Side-chain requirements of a minibinder against ribosomal RNA methyltransferase H

The target was ribosomal RNA large subunit methyltransferase H from Pseudomonadota, an enzyme that methylates 23S rRNA. The site combined a helix bearing exposed phenylalanines with neighbouring strands and loops rich in charged residues. An 88-residue minibinder faced it with two helices. All structures and effects on binding described here were computed, not measured.

Target sequence: MKITLGVIGKCKAGSPEGEIIARYAERMKWTLNIREKDNASQQDEARFLQFCIAPGAKVVVLDERGKNISSPELAGIVENWMLSGCSEICFLIGGADGHLDSTRQKADLLLSFGRLTLPHILMRAVLTEQIYRIETIIGGHPYHRA

Starting binder sequence: GSGVDLDDLEVEFDGKTFRNAKDMFDYATDEIEELIDKADEEDSEESQASVGELEDAFLEAKEIYVQGKDAKAFKAAFRKFKKAYKRQ

Predicted structure:
Amino acid sequence: MKITLGVIGKCKAGSPEGEIIARYAERMKWTLNIREKDNASQQDEARFLQFCIAPGAKVVVLDERGKNISSPELAGIVENWMLSGCSEICFLIGGADGHLDSTRQKADLLLSFGRLTLPHILMRAVLTEQIYRIETIIGGHPYHRA
Amino acid sequence: GSGVDLDDLEVEFDGKTFRNAKDMFDYATDEIEELIDKADEEDSEESQASVGELEDAFLEAKEIYVQGKDAKAFKAAFRKFKKAYKRQ
Repeated sequence: MKITLGVIGKCKAGSPEGEIIARYAERMKWTLNIREKDNASQQDEARFLQFCIAPGAKVVVLDERGKNISSPELAGIVENWMLSGCSEICFLIGGADGHLDSTRQKADLLLSFGRLTLPHILMRAVLTEQIYRIETIIGGHPYHRA
Repeated sequence: GSGVDLDDLEVEFDGKTFRNAKDMFDYATDEIEELIDKADEEDSEESQASVGELEDAFLEAKEIYVQGKDAKAFKAAFRKFKKAYKRQ
């Protein structure tokens, strides 16, 4: 499985968030690629996020309006996509002003991390941990404890 | 039209020949990301607009490819994209 994160905001090398991301990326068997752009106009940000979507990839958009689901539920969705022949998933994290409707319309899944407000750089680190976690659930690795 | 399968359409881009358009899009994504980074570093309206036009042409060609129904429209969009890329 190839995973692309399309994200707004650049993460400094050596930051705590960057170190968390690197540690989980090293543990993954799936390939993780992160494409990032500096904060810009909402229109330029949306253009970049949509640019990150590989042809035929399933698209997960992180948005406050999204479904708030458990890690096993997310693993189930991803596993069903894999069984249907999906080889690429693109996760999109927008800027502070959120997504345009055109970006949300690309979503195969609109996902929320819940009702708490998180900094978008921290959301990236949390998302990376969740991608590793769902990989372990699908693969039967004991990292996840029900 | 014809029943031309876009998944089997060989394409040329940046002096390279690709077995299919998907492989070309994967390659072009990496190349264009470098141009986006340069435009962000220059941080001017002109550089952002120039790379934005390239991104728009890329997105149009990709969308027509994903729809998979119109090889003529794809070839036209792909030519427009290649022209925008050469202007960089």

The first design carried D37P in binder helix 1, and its predicted binding was far weaker than that of the start. Asp37 had formed a salt bridge with target Lys10, whereas the variant could not be placed reliably on the target. Proline removes the charge and lacks a backbone hydrogen-bond donor, so it may also have distorted the helix.

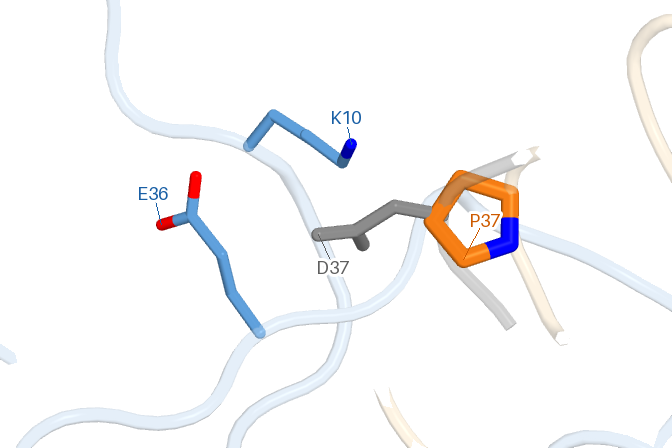
D37P beside target Lys10 and Glu36, with the old side chain gray, the new one orange and target residues blue. Each close-up shows one of several predicted models, with close polar atoms joined by dashes; the text goes by what most predictions agree on, which may be fewer bonds.

With E55W in helix 2, computed binding went down sharply. Glu55 had rested against target Arg47, and tryptophan reached Lys37 and Asp44 as well. Binder Glu33 gained contact with target Phe51, but packing against Pro55, Arg35 and Phe48 was lost from helix 1. The bulky ring may have shifted the binder.

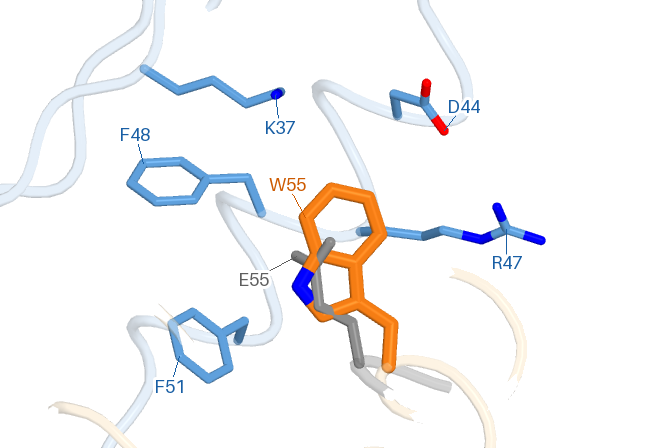
E55W among target Lys37, Asp44, Arg47, Phe48 and Phe51.

Combining D40R in helix 1 with E63D in helix 2 gave a far lower predicted affinity. Asp40 and Glu63 had paired with target Lys37 and Lys106, respectively, and no dependable complex emerged without them. Arginine could have been repelled by the nearby lysines, although the shortening at position 63 may have contributed.

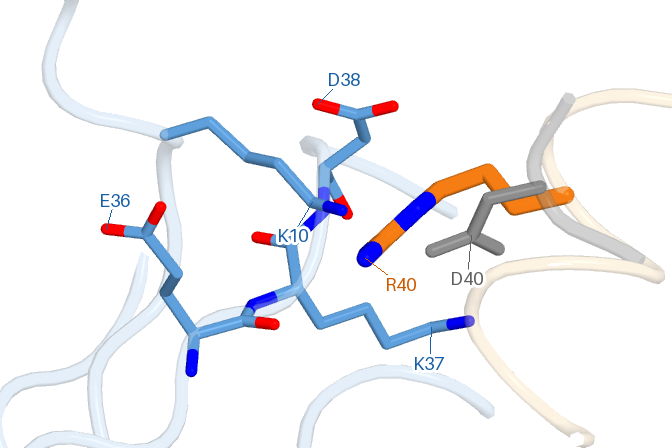
D40R, overlaid on the earlier pose, near target Lys10, Lys37 and Asp38.

The substitution G52N in helix 2 made predicted binding stronger. Glycine had hardly reached target Arg47, whereas asparagine packed against it and hydrogen-bonded to both Arg47 and Asp44, although binder Gln48 lost its bond to target Lys37. An amide both donates and accepts hydrogen bonds, which probably suited these oppositely charged neighbours. This became the best design so far.

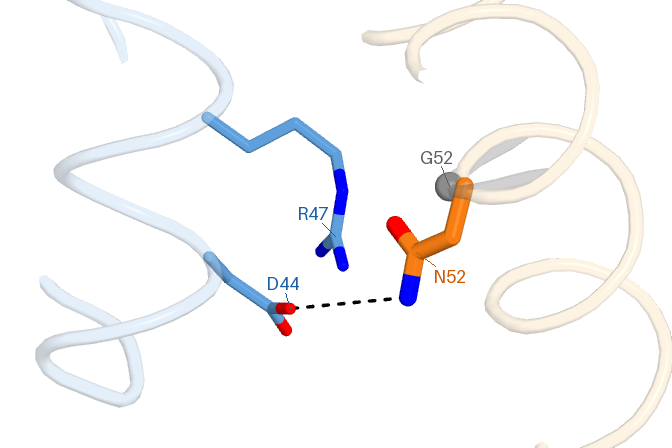
G52N with target Asp44 and Arg47.

Predicted affinity fell far below that level with K22Y in helix 1 and E55R in helix 2. Lys22 had lain against target Pro55 and paired with Glu88, while Glu55 had touched Arg47. The variant had no convincing binding mode. It gave up a salt bridge and put a positive charge beside an arginine, and either could have mattered.

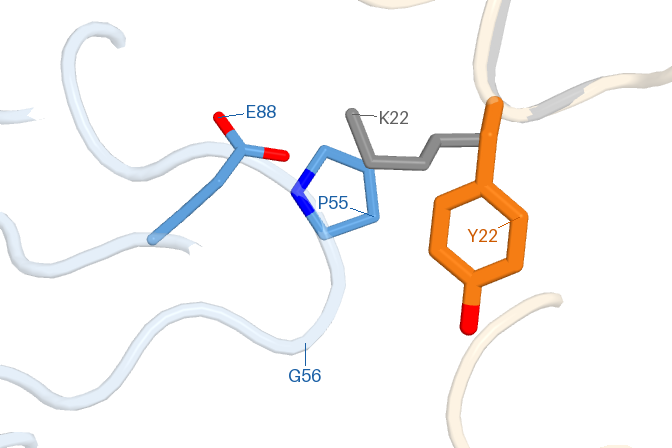
K22Y, superposed on the earlier pose, near target Pro55, Gly56 and Glu88.

Computed binding went up when E33Q in helix 1 was joined by L59V in helix 2. Glutamine exchanged a salt bridge to target Arg35, and packing on Arg35 and Phe51, for a hydrogen bond to the Glu36 backbone and contact with Phe48. Valine lay against target Phe51, where leucine had touched Gln50. A better fit around the aromatic rings may explain the gain, though neither substitution was tested alone. Both were carried forward.

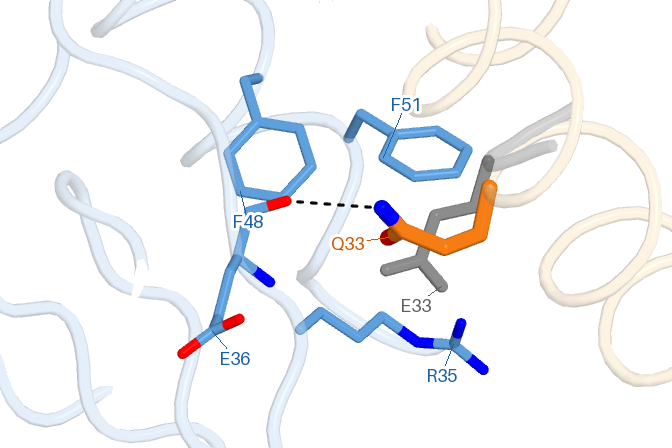
E33Q with target Arg35, Glu36, Phe48 and Phe51.

Y65F, in helix 2, left predicted binding essentially unchanged. Both rings packed against target Pro55, suggesting that the hydroxyl added little. The best design so far kept its tyrosine.

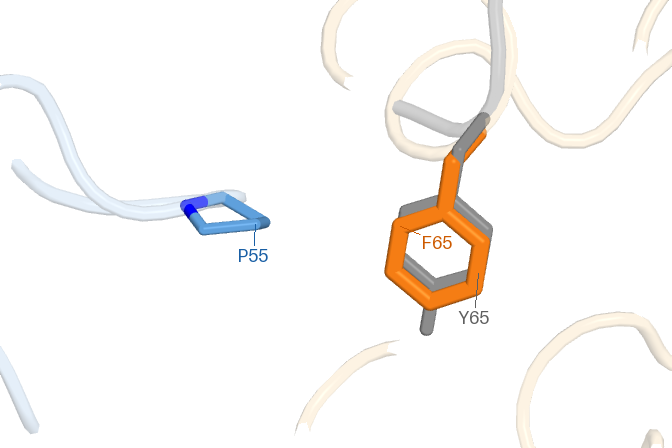
Y65F beside target Pro55.

For N52W, predicted affinity was lower. Tryptophan touched target Asp44 and Arg47 but lost the hydrogen bond that asparagine had made to Asp44. Polar pairing seemed more useful here than added surface, and Asn52 stayed.

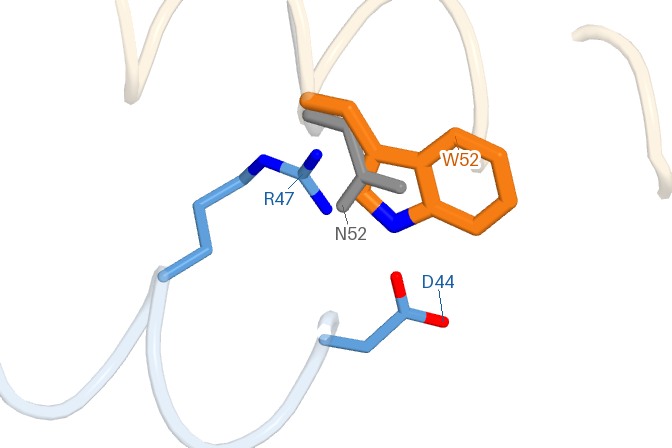
N52W with target Asp44 and Arg47.

The helix 2 pair E55N and Y65M produced much weaker predicted binding. The original residues had packed on target Arg47 and Pro55, respectively, but the variant's position was too uncertain to assign contacts. A shorter polar side chain at 55 or the missing ring at 65 may have been responsible.

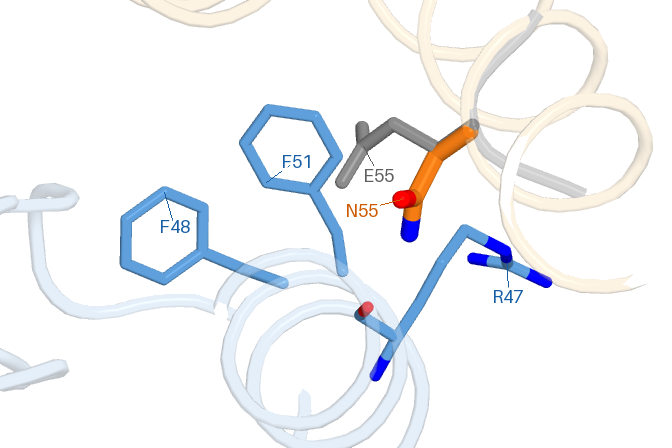
E55N, overlaid on the earlier pose, near target Arg47, Phe48 and Phe51.

N52D with K62A, also in helix 2, sent computed binding steeply down, and no reliable complex was obtained. Asn52 had bonded to target Asp44, which aspartate would be expected to repel. Lys62 had bonded to the backbone of target Phe51 and Ile53 and packed on Pro55, interactions that alanine could hardly replace. The two effects could not be separated.

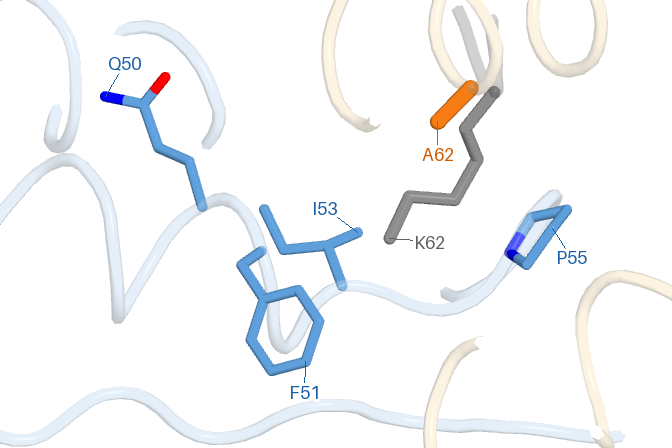
K62A, superposed on the earlier pose, near target Gln50, Phe51, Ile53 and Pro55.

D37Q alone made predicted binding far weaker. In the best design so far, Asp37 only grazed target Lys10 and Glu36, and glutamine grazed just Glu36. Such faint contacts did not explain the size of the loss, though a longer-range attraction to Lys10 may have been removed.

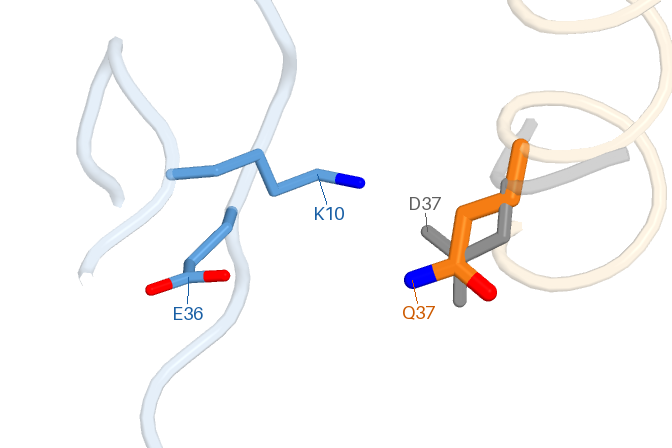
D37Q beside target Lys10 and Glu36.

After D56V and E63L were introduced together in helix 2, predicted affinity was much lower. Asp56 and Glu63 had formed salt bridges with target Arg47 and Lys106, and the variant lacked a credible docking position. Hydrophobic replacements would have left both positive groups without these partners.

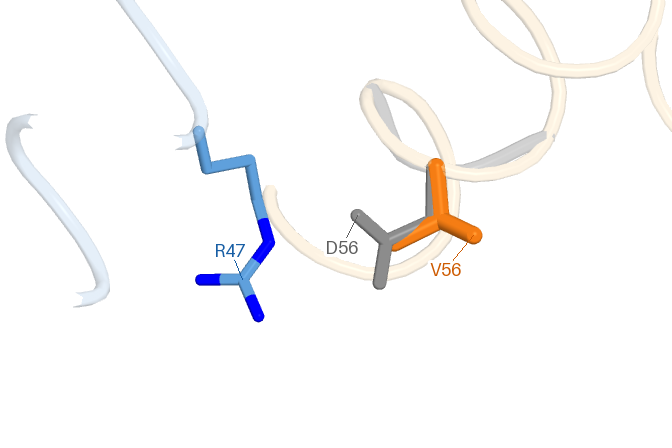
D56V, overlaid on the earlier pose, beside target Arg47.

The charge-preserving pair D37E and E63D lowered predicted affinity. Glu37 made no persistent contact with the target, whereas Asp63 retained the salt bridge to Lys106. Side-chain length evidently mattered at one or both positions, but the contacts did not show which.

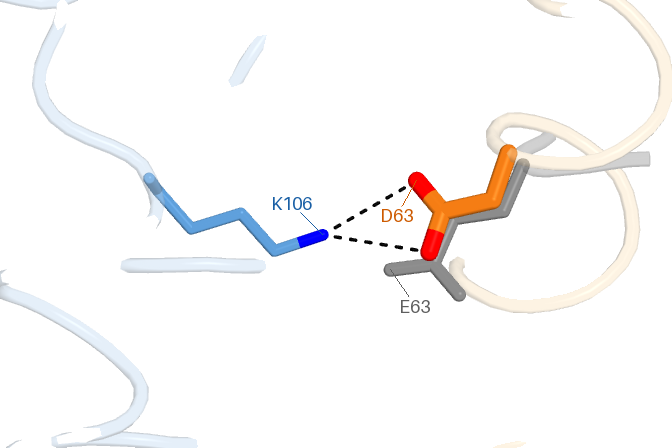
E63D with target Lys106.

With E55I, predicted binding was stronger. Isoleucine packed on target Arg47 as glutamate had, and binder Val59 and Glu63 gained packing and a hydrogen bond, respectively, with target Gln50. Glu55 had made no salt bridge, so a compact hydrophobic residue may have fitted better beside the arginine's aliphatic stem, without the bulk of tryptophan. The substitution joined the best design so far.

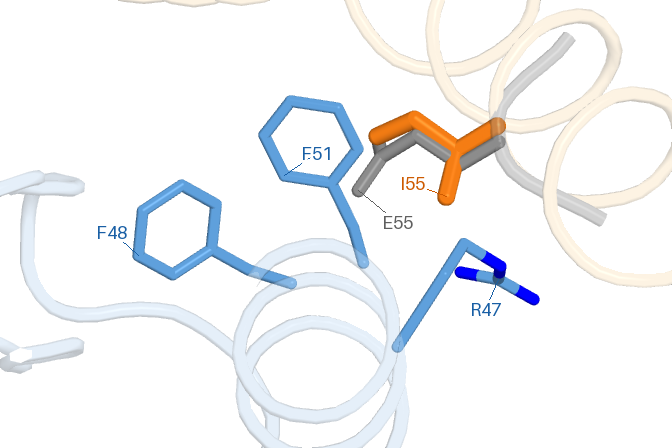
E55I among target Arg47, Phe48 and Phe51.

Computed binding went down with D30Y and I36M in helix 1. Tyrosine scarcely touched target Arg35, with which Asp30 had formed a salt bridge, while methionine preserved the packing on Phe48 and Phe51. Binder Lys22 also lost contact with target Pro55, and binder Asp40 its bonds to Lys10 and the Asp38 backbone. The missing charge was a plausible cause, but methionine could not be excluded.

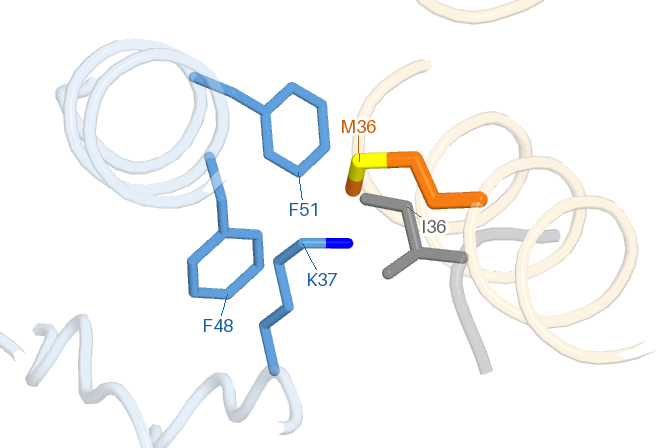
I36M with target Lys37, Phe48 and Phe51.

K22R in helix 1 together with F58V in helix 2 gave about the same predicted affinity. Arginine did not maintain the contacts of lysine with target Pro55 and Glu88, while valine still packed on Phe51. Binder Asp26 gained a salt bridge to target Lys2 and binder Ile55 reached Phe51, perhaps in compensation. Neither substitution was retained.

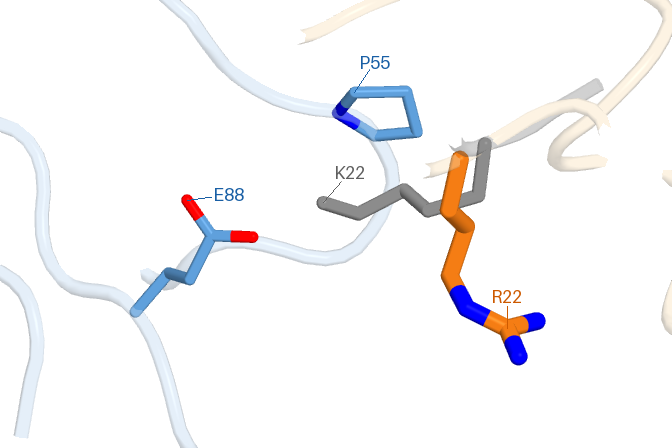
K22R near target Pro55 and Glu88.

The best design overall carried E33Q, G52N, E55I and L59V. Its interface was modelled with confidence, and its predicted binding was far stronger than that of the start.

Final binder sequence: GSGVDLDDLEVEFDGKTFRNAKDMFDYATDEIQELIDKADEEDSEESQASVNELIDAFVEAKEIYVQGKDAKAFKAAFRKFKKAYKRQ

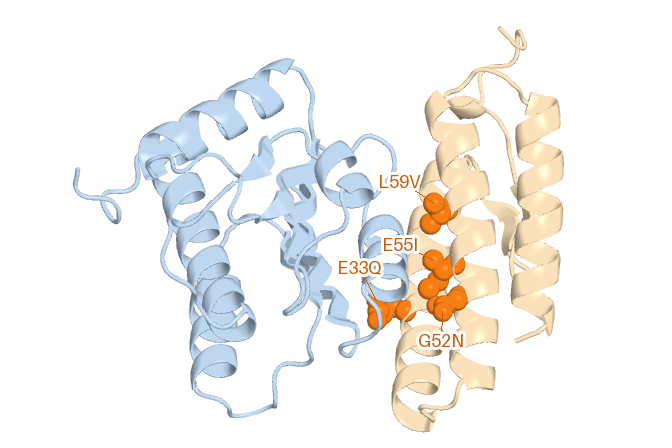
The final complex, with the target pale blue, the binder pale orange and side chains that differ from the start as orange spheres.

Taken together, the predictions favored a hydrophobic centre with a polar rim. Binder Thr29, Ile32, Ile36, Phe58 and Val59 covered target Phe51, with Ile36 and Gln33 also meeting Phe48. Phe25, Tyr65 and Val66 packed around target Pro55, and either aromatic ring tested served at position 65. Beside target Arg47, the preferred residues were a compact hydrophobe at binder position 55 and a small amide at 52 that could bond to Asp44.

At the rim, the models favored keeping binder Asp30, Asp37, Asp40, Asp56 and Glu63 opposite target Arg35, Lys10, Lys37, Arg47 and Lys106, and binder Lys62 against the target backbone. Except at position 37, that evidence came from paired substitutions. Not every acid was needed, since Glu33 and Glu55 were both replaced in designs with higher predicted affinity. The changes to avoid, on these predictions, were tryptophan at 52 or 55, proline or glutamine at 37 and, less certainly, new charges facing like charges on the target.